Designing a minibinder against a bacterial thioredoxin domain-containing protein

How does a small helical protein grip a surface made largely of loops? The site on this target, a bacterial thioredoxin domain-containing protein, mixes aromatic rings and acidic side chains with glycines and other small residues that leave the backbone within reach. A binder has to cover the nonpolar parts while compensating any polar group that it takes out of water.

The target sequence is: MKNKIIIGSTLLLLLSGCGGGPYKEFAQCLTDANVVMYGTDWCSHCADQKAMFGEDFDYINYVNCDFNADECSAAGVYGYPTWTIDGELLGAGVQTFQTLGKAASCTVPTVVFGQ

The starting binder, 73 residues long, is: GPEEESEADRRKRKSFRRLIREFLKRRRAAGGSVSEDLREEIEREFYEIMRGSMDEEDEEMMKRVFREVMKEQ

A model of the two together, with the target as the first chain:
Amino acid sequence: MKNKIIIGSTLLLLLSGCGGGPYKEFAQCLTDANVVMYGTDWCSHCADQKAMFGEDFDYINYVNCDFNADECSAAGVYGYPTWTIDGELLGAGVQTFQTLGKAASCTVPTVVFGQ
Amino acid sequence: GPEEESEADRRKRKSFRRLIREFLKRRRAAGGSVSEDLREEIEREFYEIMRGSMDEEDEEMMKRVFREVMKEQ
Repeated sequence: MKNKIIIGSTLLLLLSGCGGGPYKEFAQCLTDANVVMYGTDWCSHCADQKAMFGEDFDYINYVNCDFNADECSAAGVYGYPTWTIDGELLGAGVQTFQTLGKAASCTVPTVVFGQ
Repeated sequence: GPEEESEADRRKRKSFRRLIREFLKRRRAAGGSVSEDLREEIEREFYEIMRGSMDEEDEEMMKRVFREVMKEQ
């Protein structure tokens, strides 16, 4: 028990500490609140939105409408990107972290330069 | 004519068609008109939404698809 507890705790901390960038917890919170981004890979504003999350966009529930057309139609998507929460439209176009965080009750991450 | 449209362009055209149909559906639900008499106004409103979603090279395709969808209404 004594030796196993130390080893187990160290392994869990290392795994947790090695993953993701500065927006990981925010992106996970959005996804846990059933926030979805709809878009396409050719859409430049979708690229702008993805760039705001950087590597942590991997934690966003993203639906590519070129390959999931029925899902996007069912969600009422009429512009890219489109964000929803619990199936309700939040809006079309690039959204700020403040807007997404307020909608999902997720803490907005501190930005390095724009405090 | 020749079938020179790439698969990527075909997917874009289908995507634009879906977006325009949904935009018009929402406009009607909000009490807006989708009459041909207002086509230029409706097109301008849609383009403001799409300016962030569309590269300049795709603008002509979007305009053609918009006119096609409007004729189907």

All structures here are predicted, and every binding outcome is computed from their interfaces rather than measured.

At the start, the binder's first helix supplies most of the contacts. Its K12 and F16 lie against target W42, its S15 hydrogen bonds to target Y80, and its L19, E22, F23 and R26 meet the target loop running from G76 to Y80. Binder I49, in the second helix, also touches target Y78, and the binder loop that follows reaches target H45 and Y80. Each variant is made from the best design so far and compared with it.

1. The variant with E to M at position 22, in the first helix, is predicted to be about as good a binder as the starting design. Glutamate lies against target G76, V77 and Y78, whereas methionine keeps G76 and exchanges the others for S73. Removing the charge and shifting the contacts appears to be an even trade, and the mutation is not kept.

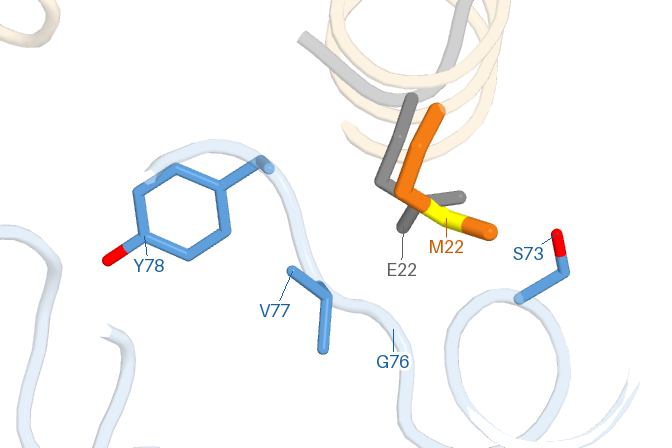
E to M at binder position 22, with the old side chain in gray, the new one in orange, and target S73, G76, V77 and Y78 in blue. Each close-up shows one of several predicted models, with close polar atoms joined by dashes; only those that persist from model to model count as bonds in the text.

2. With R to H at position 11, predicted affinity is lower than for the starting design. This first-helix arginine only grazes target D66 and F67, and the histidine variant cannot be placed reliably. One possible explanation is that a long, positive side chain helps near the aspartate even without close packing. R11 stays.

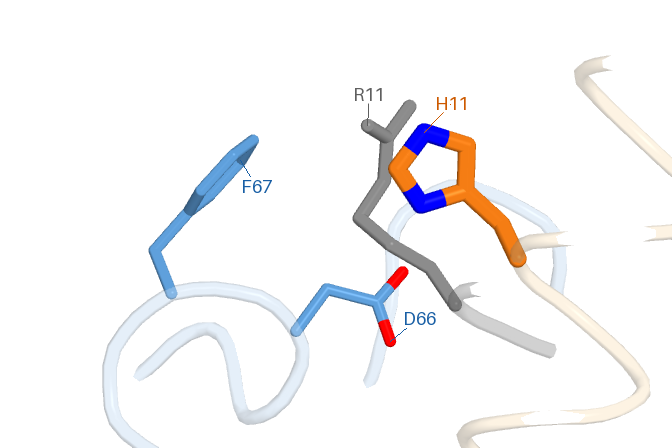
R to H at binder position 11, beside target D66 and F67.

3. The binder with R to L at position 18, in the first helix, is expected to bind more tightly than the starting design. Arginine hydrogen bonds to the backbone of target C65 and touches target A69. Leucine keeps only the A69 contact, and binder S53 also stops packing against target Y80. The lost contacts do not explain the gain, though a compact nonpolar side chain may cost less to bury beside alanine than a charged one. This becomes the best design so far.

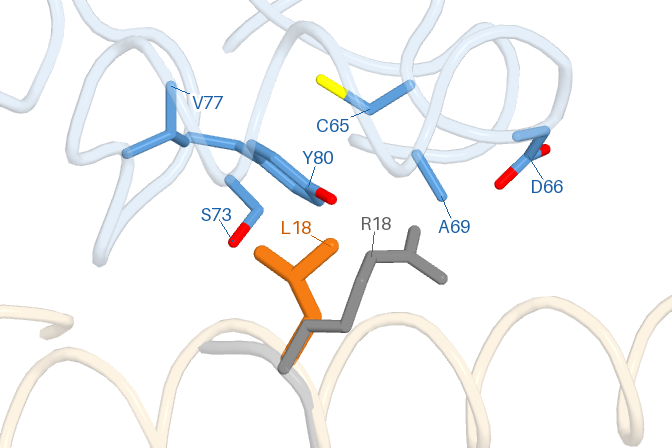
R to L at binder position 18, with target C65, A69 and their neighbors.

4. The predicted outcome of S to K at position 53 is a large loss of binding. This serine, in the loop after the second helix, now makes only faint contact with target C43, S44, H45 and Y80. No dependable arrangement emerges for lysine, whose length and charge may be hard to accommodate there. S53 is retained.

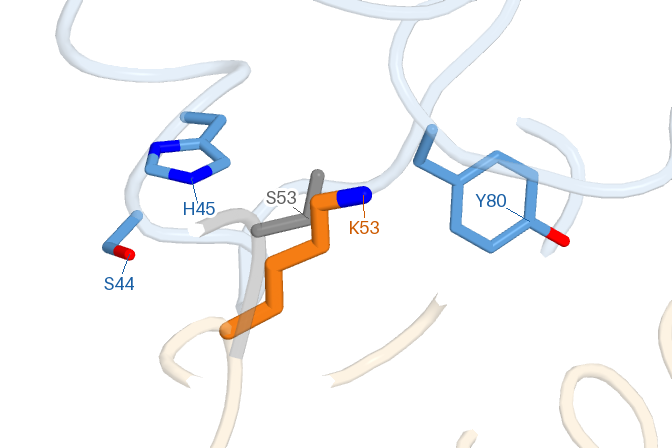
S to K at binder position 53, near target S44, H45 and Y80.

5. The complex bearing E to M at position 22, this time alongside binder L18, is predicted to be looser than that of the best design so far. Glutamate still rests on target G76, V77 and Y78, but the placement of methionine is now uncertain. The same mutation is neutral in variant 1, which suggests that its effect depends on position 18, one helical turn away. It is again set aside.

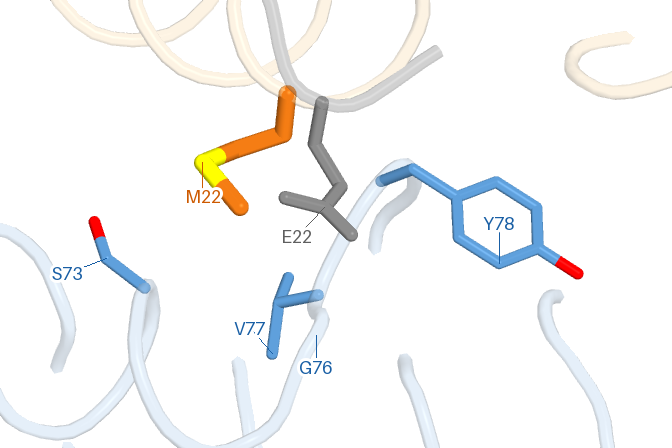
E to M at binder position 22, with target S73, G76, V77 and Y78.

6. The variant with L to P at position 18 is predicted to be a far worse binder than the best design so far. Leucine touches target A69, while the proline variant has no trustworthy bound model. Proline lacks the backbone NH that a helix needs for hydrogen bonding, so it probably distorts the main binding helix. L18 stays.

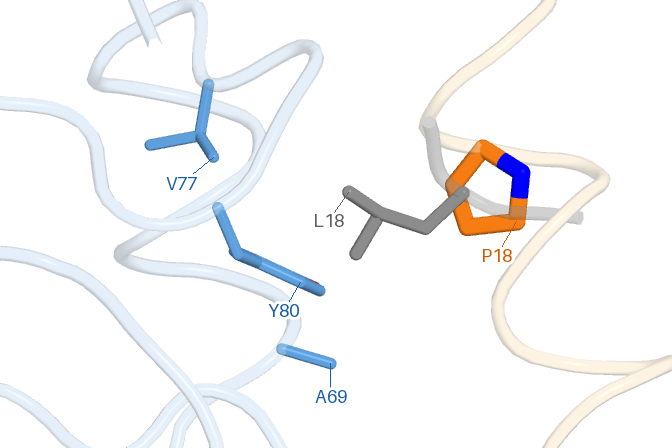
L to P at binder position 18, with target A69, V77 and Y80.

7. With L to Q at position 19, computed affinity is much lower. This first-helix leucine lies along target V77, Y78, G79 and Y80, in the middle of the interface. Glutamine cannot be positioned with confidence, and its polar amide plausibly makes a poor substitute for hydrocarbon against valine and tyrosine. The mutation is dropped.

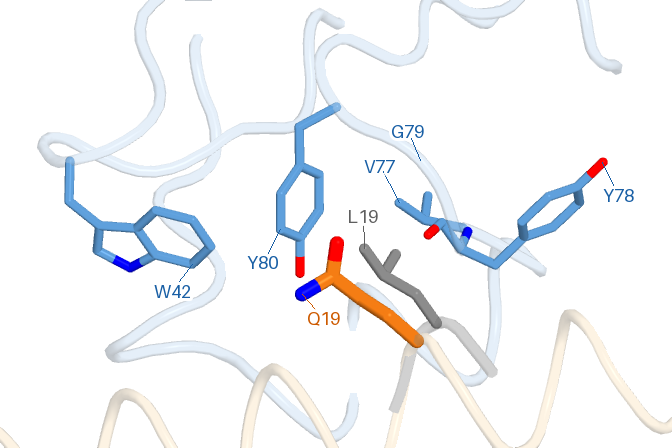
L to Q at binder position 19, with target W42 and V77 through Y80.

8. The binder with S to F at position 15 is expected to bind far less tightly than the best design so far. From the first helix, serine touches target W42 and hydrogen bonds to target Y80. The phenylalanine variant gives no reliable geometry, but its ring cannot make that bond and may crowd the target's own rings. Serine remains.

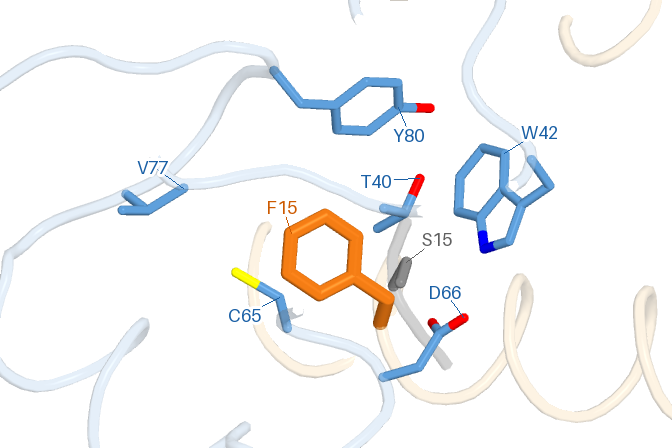
S to F at binder position 15, with target residues including W42, D66 and Y80.

9. The modelled outcome of K to E at position 12 is a loss of binding. This first-helix lysine lies against target W42, and where glutamate would sit is unresolved. A tryptophan ring generally suits lysine's long, positive side chain better than a carboxylate, which might also be repelled by nearby target D66. K12 is kept.

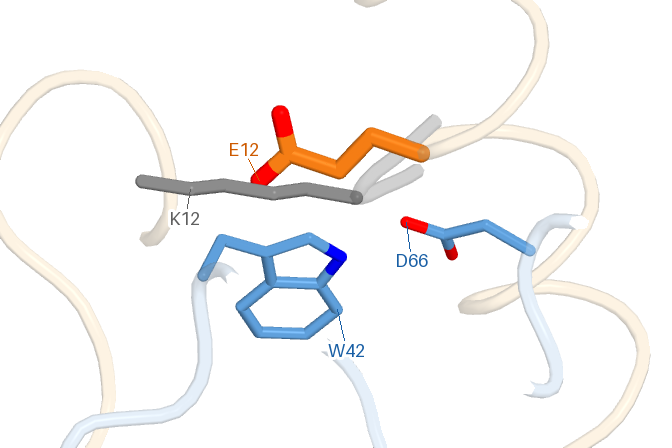
K to E at binder position 12, beside target W42 and D66.

10. The complex bearing E to Y at position 22 is predicted to be much looser. Glutamate's contacts with target G76, V77 and Y78 give way to a model too uncertain to interpret. A rigid aromatic ring may be too bulky this close to the target loop. The best design so far is unchanged.

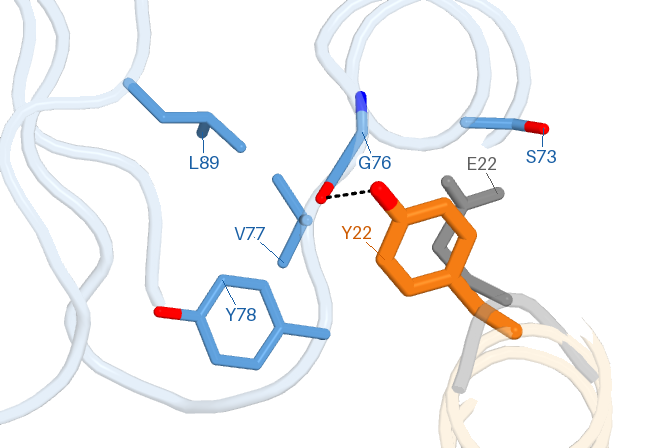
E to Y at binder position 22, with target S73, G76, V77, Y78 and L89.

11. The variant with E to N at position 22 is predicted to be a far better binder than the best design so far. Asparagine preserves the contacts with target G76, V77 and Y78 and adds hydrogen bonds to the backbone of target S73 and V77. Elsewhere, binder L18 reaches target C72 and binder M50 reaches target G79. The likely advantage is a short amide that fits close to the loop and can donate hydrogen bonds, a combination that glutamate, methionine and tyrosine all lack. N22 is carried forward with L18.

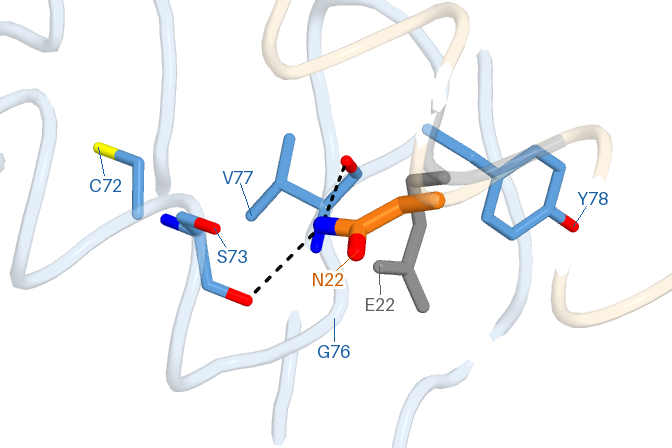
E to N at binder position 22, with target C72, S73, G76, V77 and Y78.

12. With M to F at position 54, predicted affinity is about the same. Methionine in this binder loop has no consistent contact with the target, whereas phenylalanine settles against target W42. The new contact brings no clear benefit, perhaps because holding a loop residue in place costs as much as the packing returns. M54 stays.

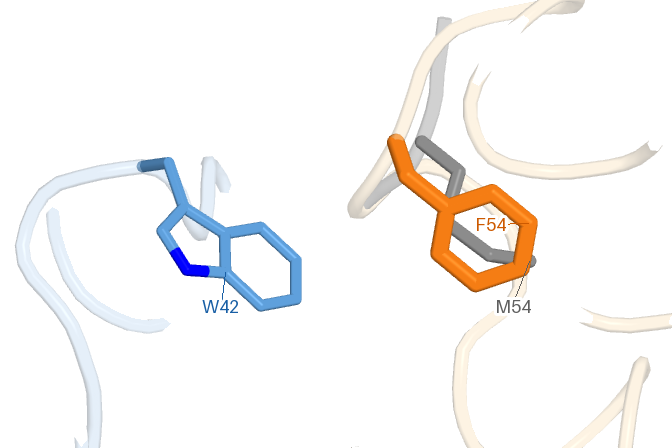
M to F at binder position 54, beside target W42.

13. The binder with I to F at position 49, in the second helix, is expected to bind much more weakly. Isoleucine touches target Y78, and phenylalanine extends to target G79 and A92 as well. However, binder M50 loses target G79, and the backbone of binder R51 loses its hydrogen bond to target H45. The backbone of binder G52 switches from target S44 to H45. The larger ring seems to gain its contacts by displacing its neighbors, and it is not kept.

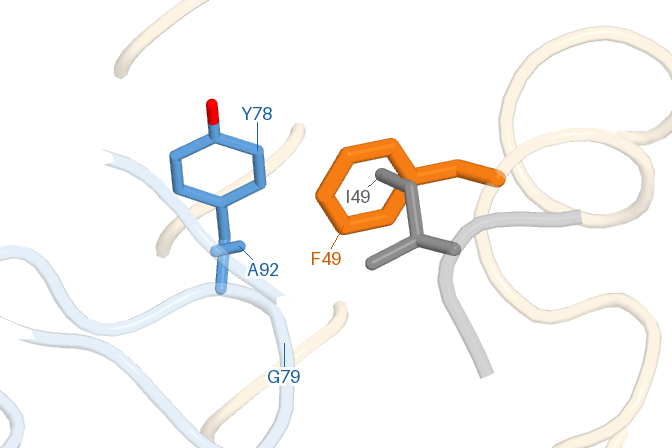
I to F at binder position 49, with target Y78, G79 and A92.

14. The predicted outcome of L to P at position 18 together with G to K at position 52 is a large loss of binding. Leucine's packing against target A69, C72 and S73 is replaced by proline's slight contact with target S73 and V77. In the binder loop, lysine touches target H45, and the backbone hydrogen bond moves there from target S44. Binder M50 and S53 lose their packing against target G79 and H45, respectively. Variant 6 suggests that proline alone could account for the loss, so the lysine's effect is unknown. Neither is kept.

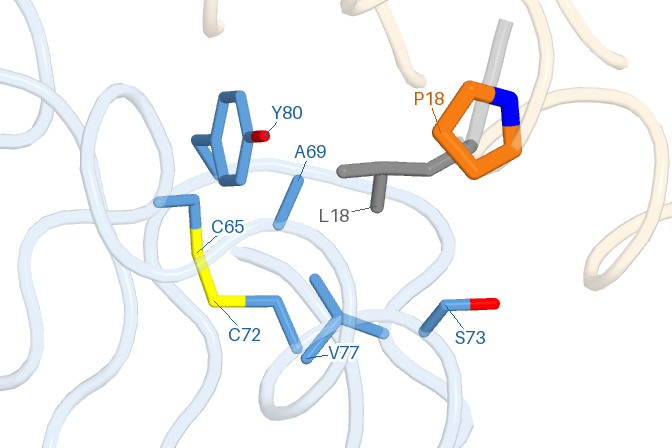
L to P at binder position 18, with target residues including A69, C72, S73 and V77.

15. The complex bearing L to M at position 19 is predicted to be far looser. Methionine retains target Y78, G79 and Y80 but loses V77. Binder S15 loses its hydrogen bond to target Y80 and binder L18 leaves target C72, although binder K14 gains a salt bridge with target D70. Since glutamine also fares badly here, this position appears to need leucine's branched shape as well as its nonpolar character. L19 stays.

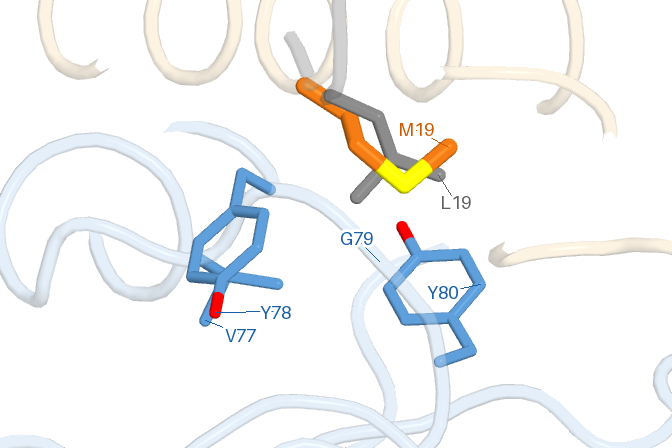
L to M at binder position 19, with target V77, Y78, G79 and Y80.

16. The variant with S to Q at position 15 and A to E at position 30, both in the first helix, is predicted to be a better binder than the best design so far. Glutamine keeps the hydrogen bond to target Y80, adds one to target D66 and rests against target C65. Position 30 has no lasting target contact before or after. Binder K14 gains a salt bridge with target D70, while binder R11, L18 and S53 lose packing against target D66, C72 and H45, respectively. Glutamine offers extra reach with the polarity that phenylalanine lacks, which makes it a plausible cause, but neither mutation is tested alone. Both are carried forward.

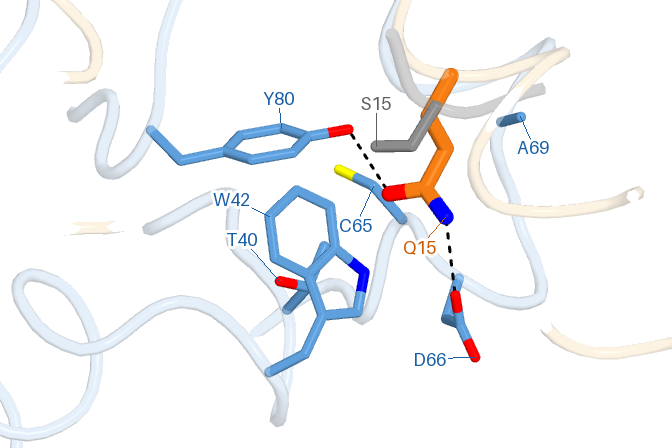
S to Q at binder position 15, with target residues including W42, C65, D66 and Y80.

17. With N to D at position 22 and R to E at position 26, computed affinity is far lower. Beforehand, asparagine bonds to the backbone of target S73 and V77, and arginine, a turn further along the helix, lies against target Y78. Neither replacement can be located reliably. Aspartate lacks the amide's hydrogen bond donor, and neighboring negative charges may be costly to bury, but the two effects cannot be separated. Both mutations are dropped.

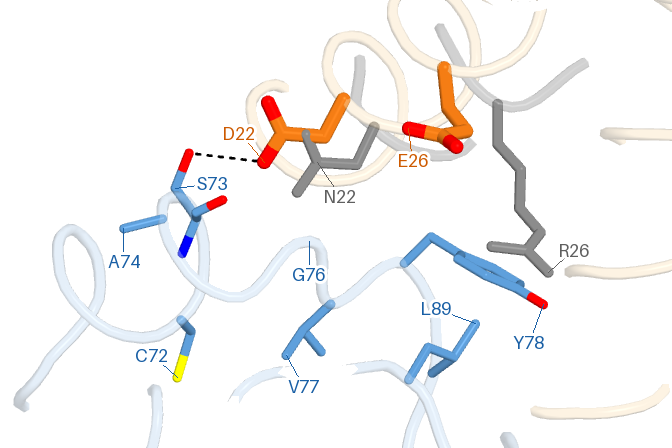
N to D at binder position 22 and R to E at position 26, with target residues including S73, G76, V77 and Y78.

18. The binder with I to R at position 49 and S to Q at position 53 is expected to bind much less tightly. Arginine, like isoleucine, touches target Y78. Where serine only skims the target, glutamine makes a backbone-to-backbone hydrogen bond with target S44 and both touches and hydrogen bonds to target H45. Binder M54 also gains target W42. Against this, binder K14 and M50 lose target A69 and G79, respectively, and binder R51 loses its backbone bond to target H45. The rearrangement may cost more than it gains, though neither mutation can be singled out. Neither is kept.

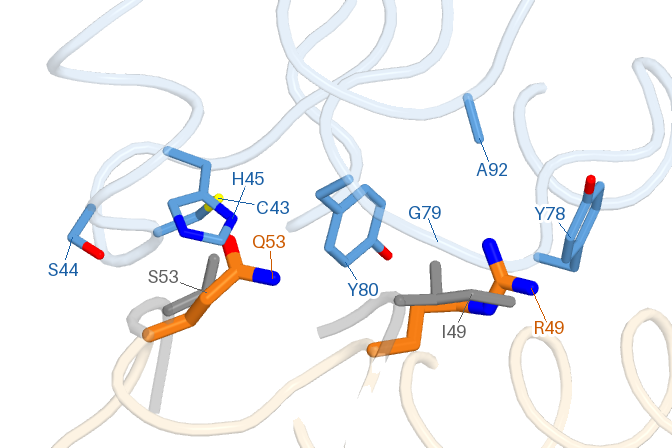
I to R at binder position 49 and S to Q at position 53, with target residues including S44, H45, Y78 and G79.

19. The predicted outcome of L to R at position 18, which restores the starting residue, is a large loss of binding. Leucine touches target A69 and S73, while arginine keeps A69 and forms a salt bridge with target D70. Binder K14 loses both its own bridge to D70 and its contact with A69. New hydrogen bonds from binder Q15 and S53 to the backbone of target C65 and S44, respectively, do not compensate. Arginine seems to take over a neighbor's partner, and variant 3 likewise suggests that this spot suits leucine better. L18 stays.

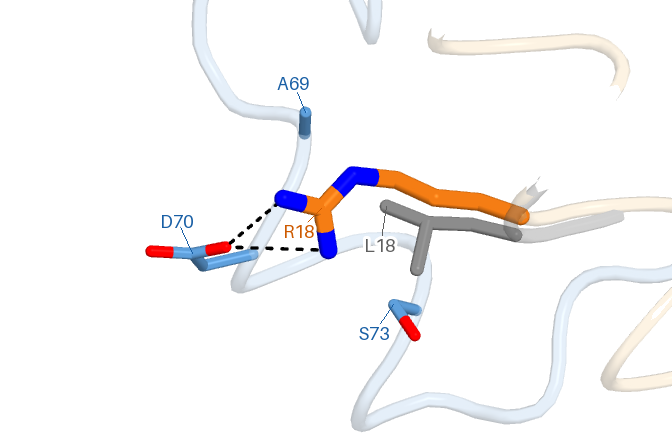
L to R at binder position 18, with target A69, D70 and S73.

The best design overall is variant 16, which carries S to Q at position 15, R to L at position 18, E to N at position 22 and A to E at position 30. It is predicted to bind far better than the starting design, and its interface is modelled with confidence.

Its sequence is: GPEEESEADRRKRKQFRLLIRNFLKRRRAEGGSVSEDLREEIEREFYEIMRGSMDEEDEEMMKRVFREVMKEQ

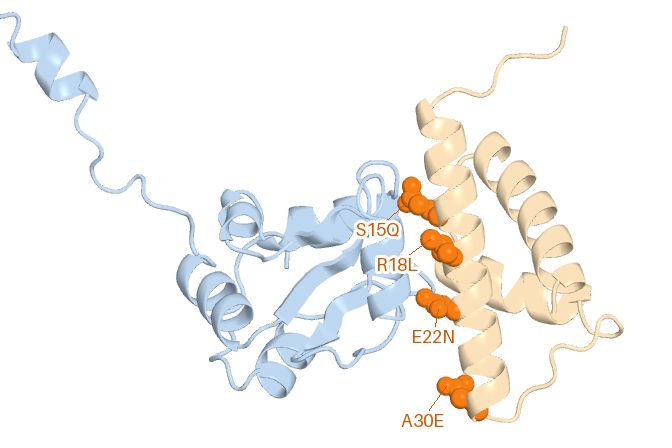
The whole final complex, with the target in pale blue, the binder in pale orange and the side chains that differ from the start as orange spheres.

For this target, the predictions favor a helix that combines closely fitted nonpolar side chains with neutral amides. On the binder, that means leucine at 19 along target V77 to Y80, leucine at 18 against target A69 and S73, and asparagine at 22 to bond with the backbone of target S73 and V77. Position 15 suits a polar side chain that bonds to target Y80. Glutamine there also reaches target D66, though its predicted benefit is seen only together with binder E30.

Around this core, the favored design keeps binder R11 and K14 paired with target D66 and D70, binder K12 and F16 on target W42, and binder F23, R26 and I49 on target Y78. Binder M50 meets target W42 and G79, and the backbone of binder R51 and G52 bonds to target H45 and S44.

The predictions disfavor proline or arginine at binder position 18, glutamine or methionine at 19, the aromatic rings tried at 15, 22 and 49, lysine at 53, histidine at 11, glutamate at 12, and acids at 22 and 26 together. They also suggest weighing every new contact against what its neighbors lose, because several variants that add contacts are still computed to bind much more weakly.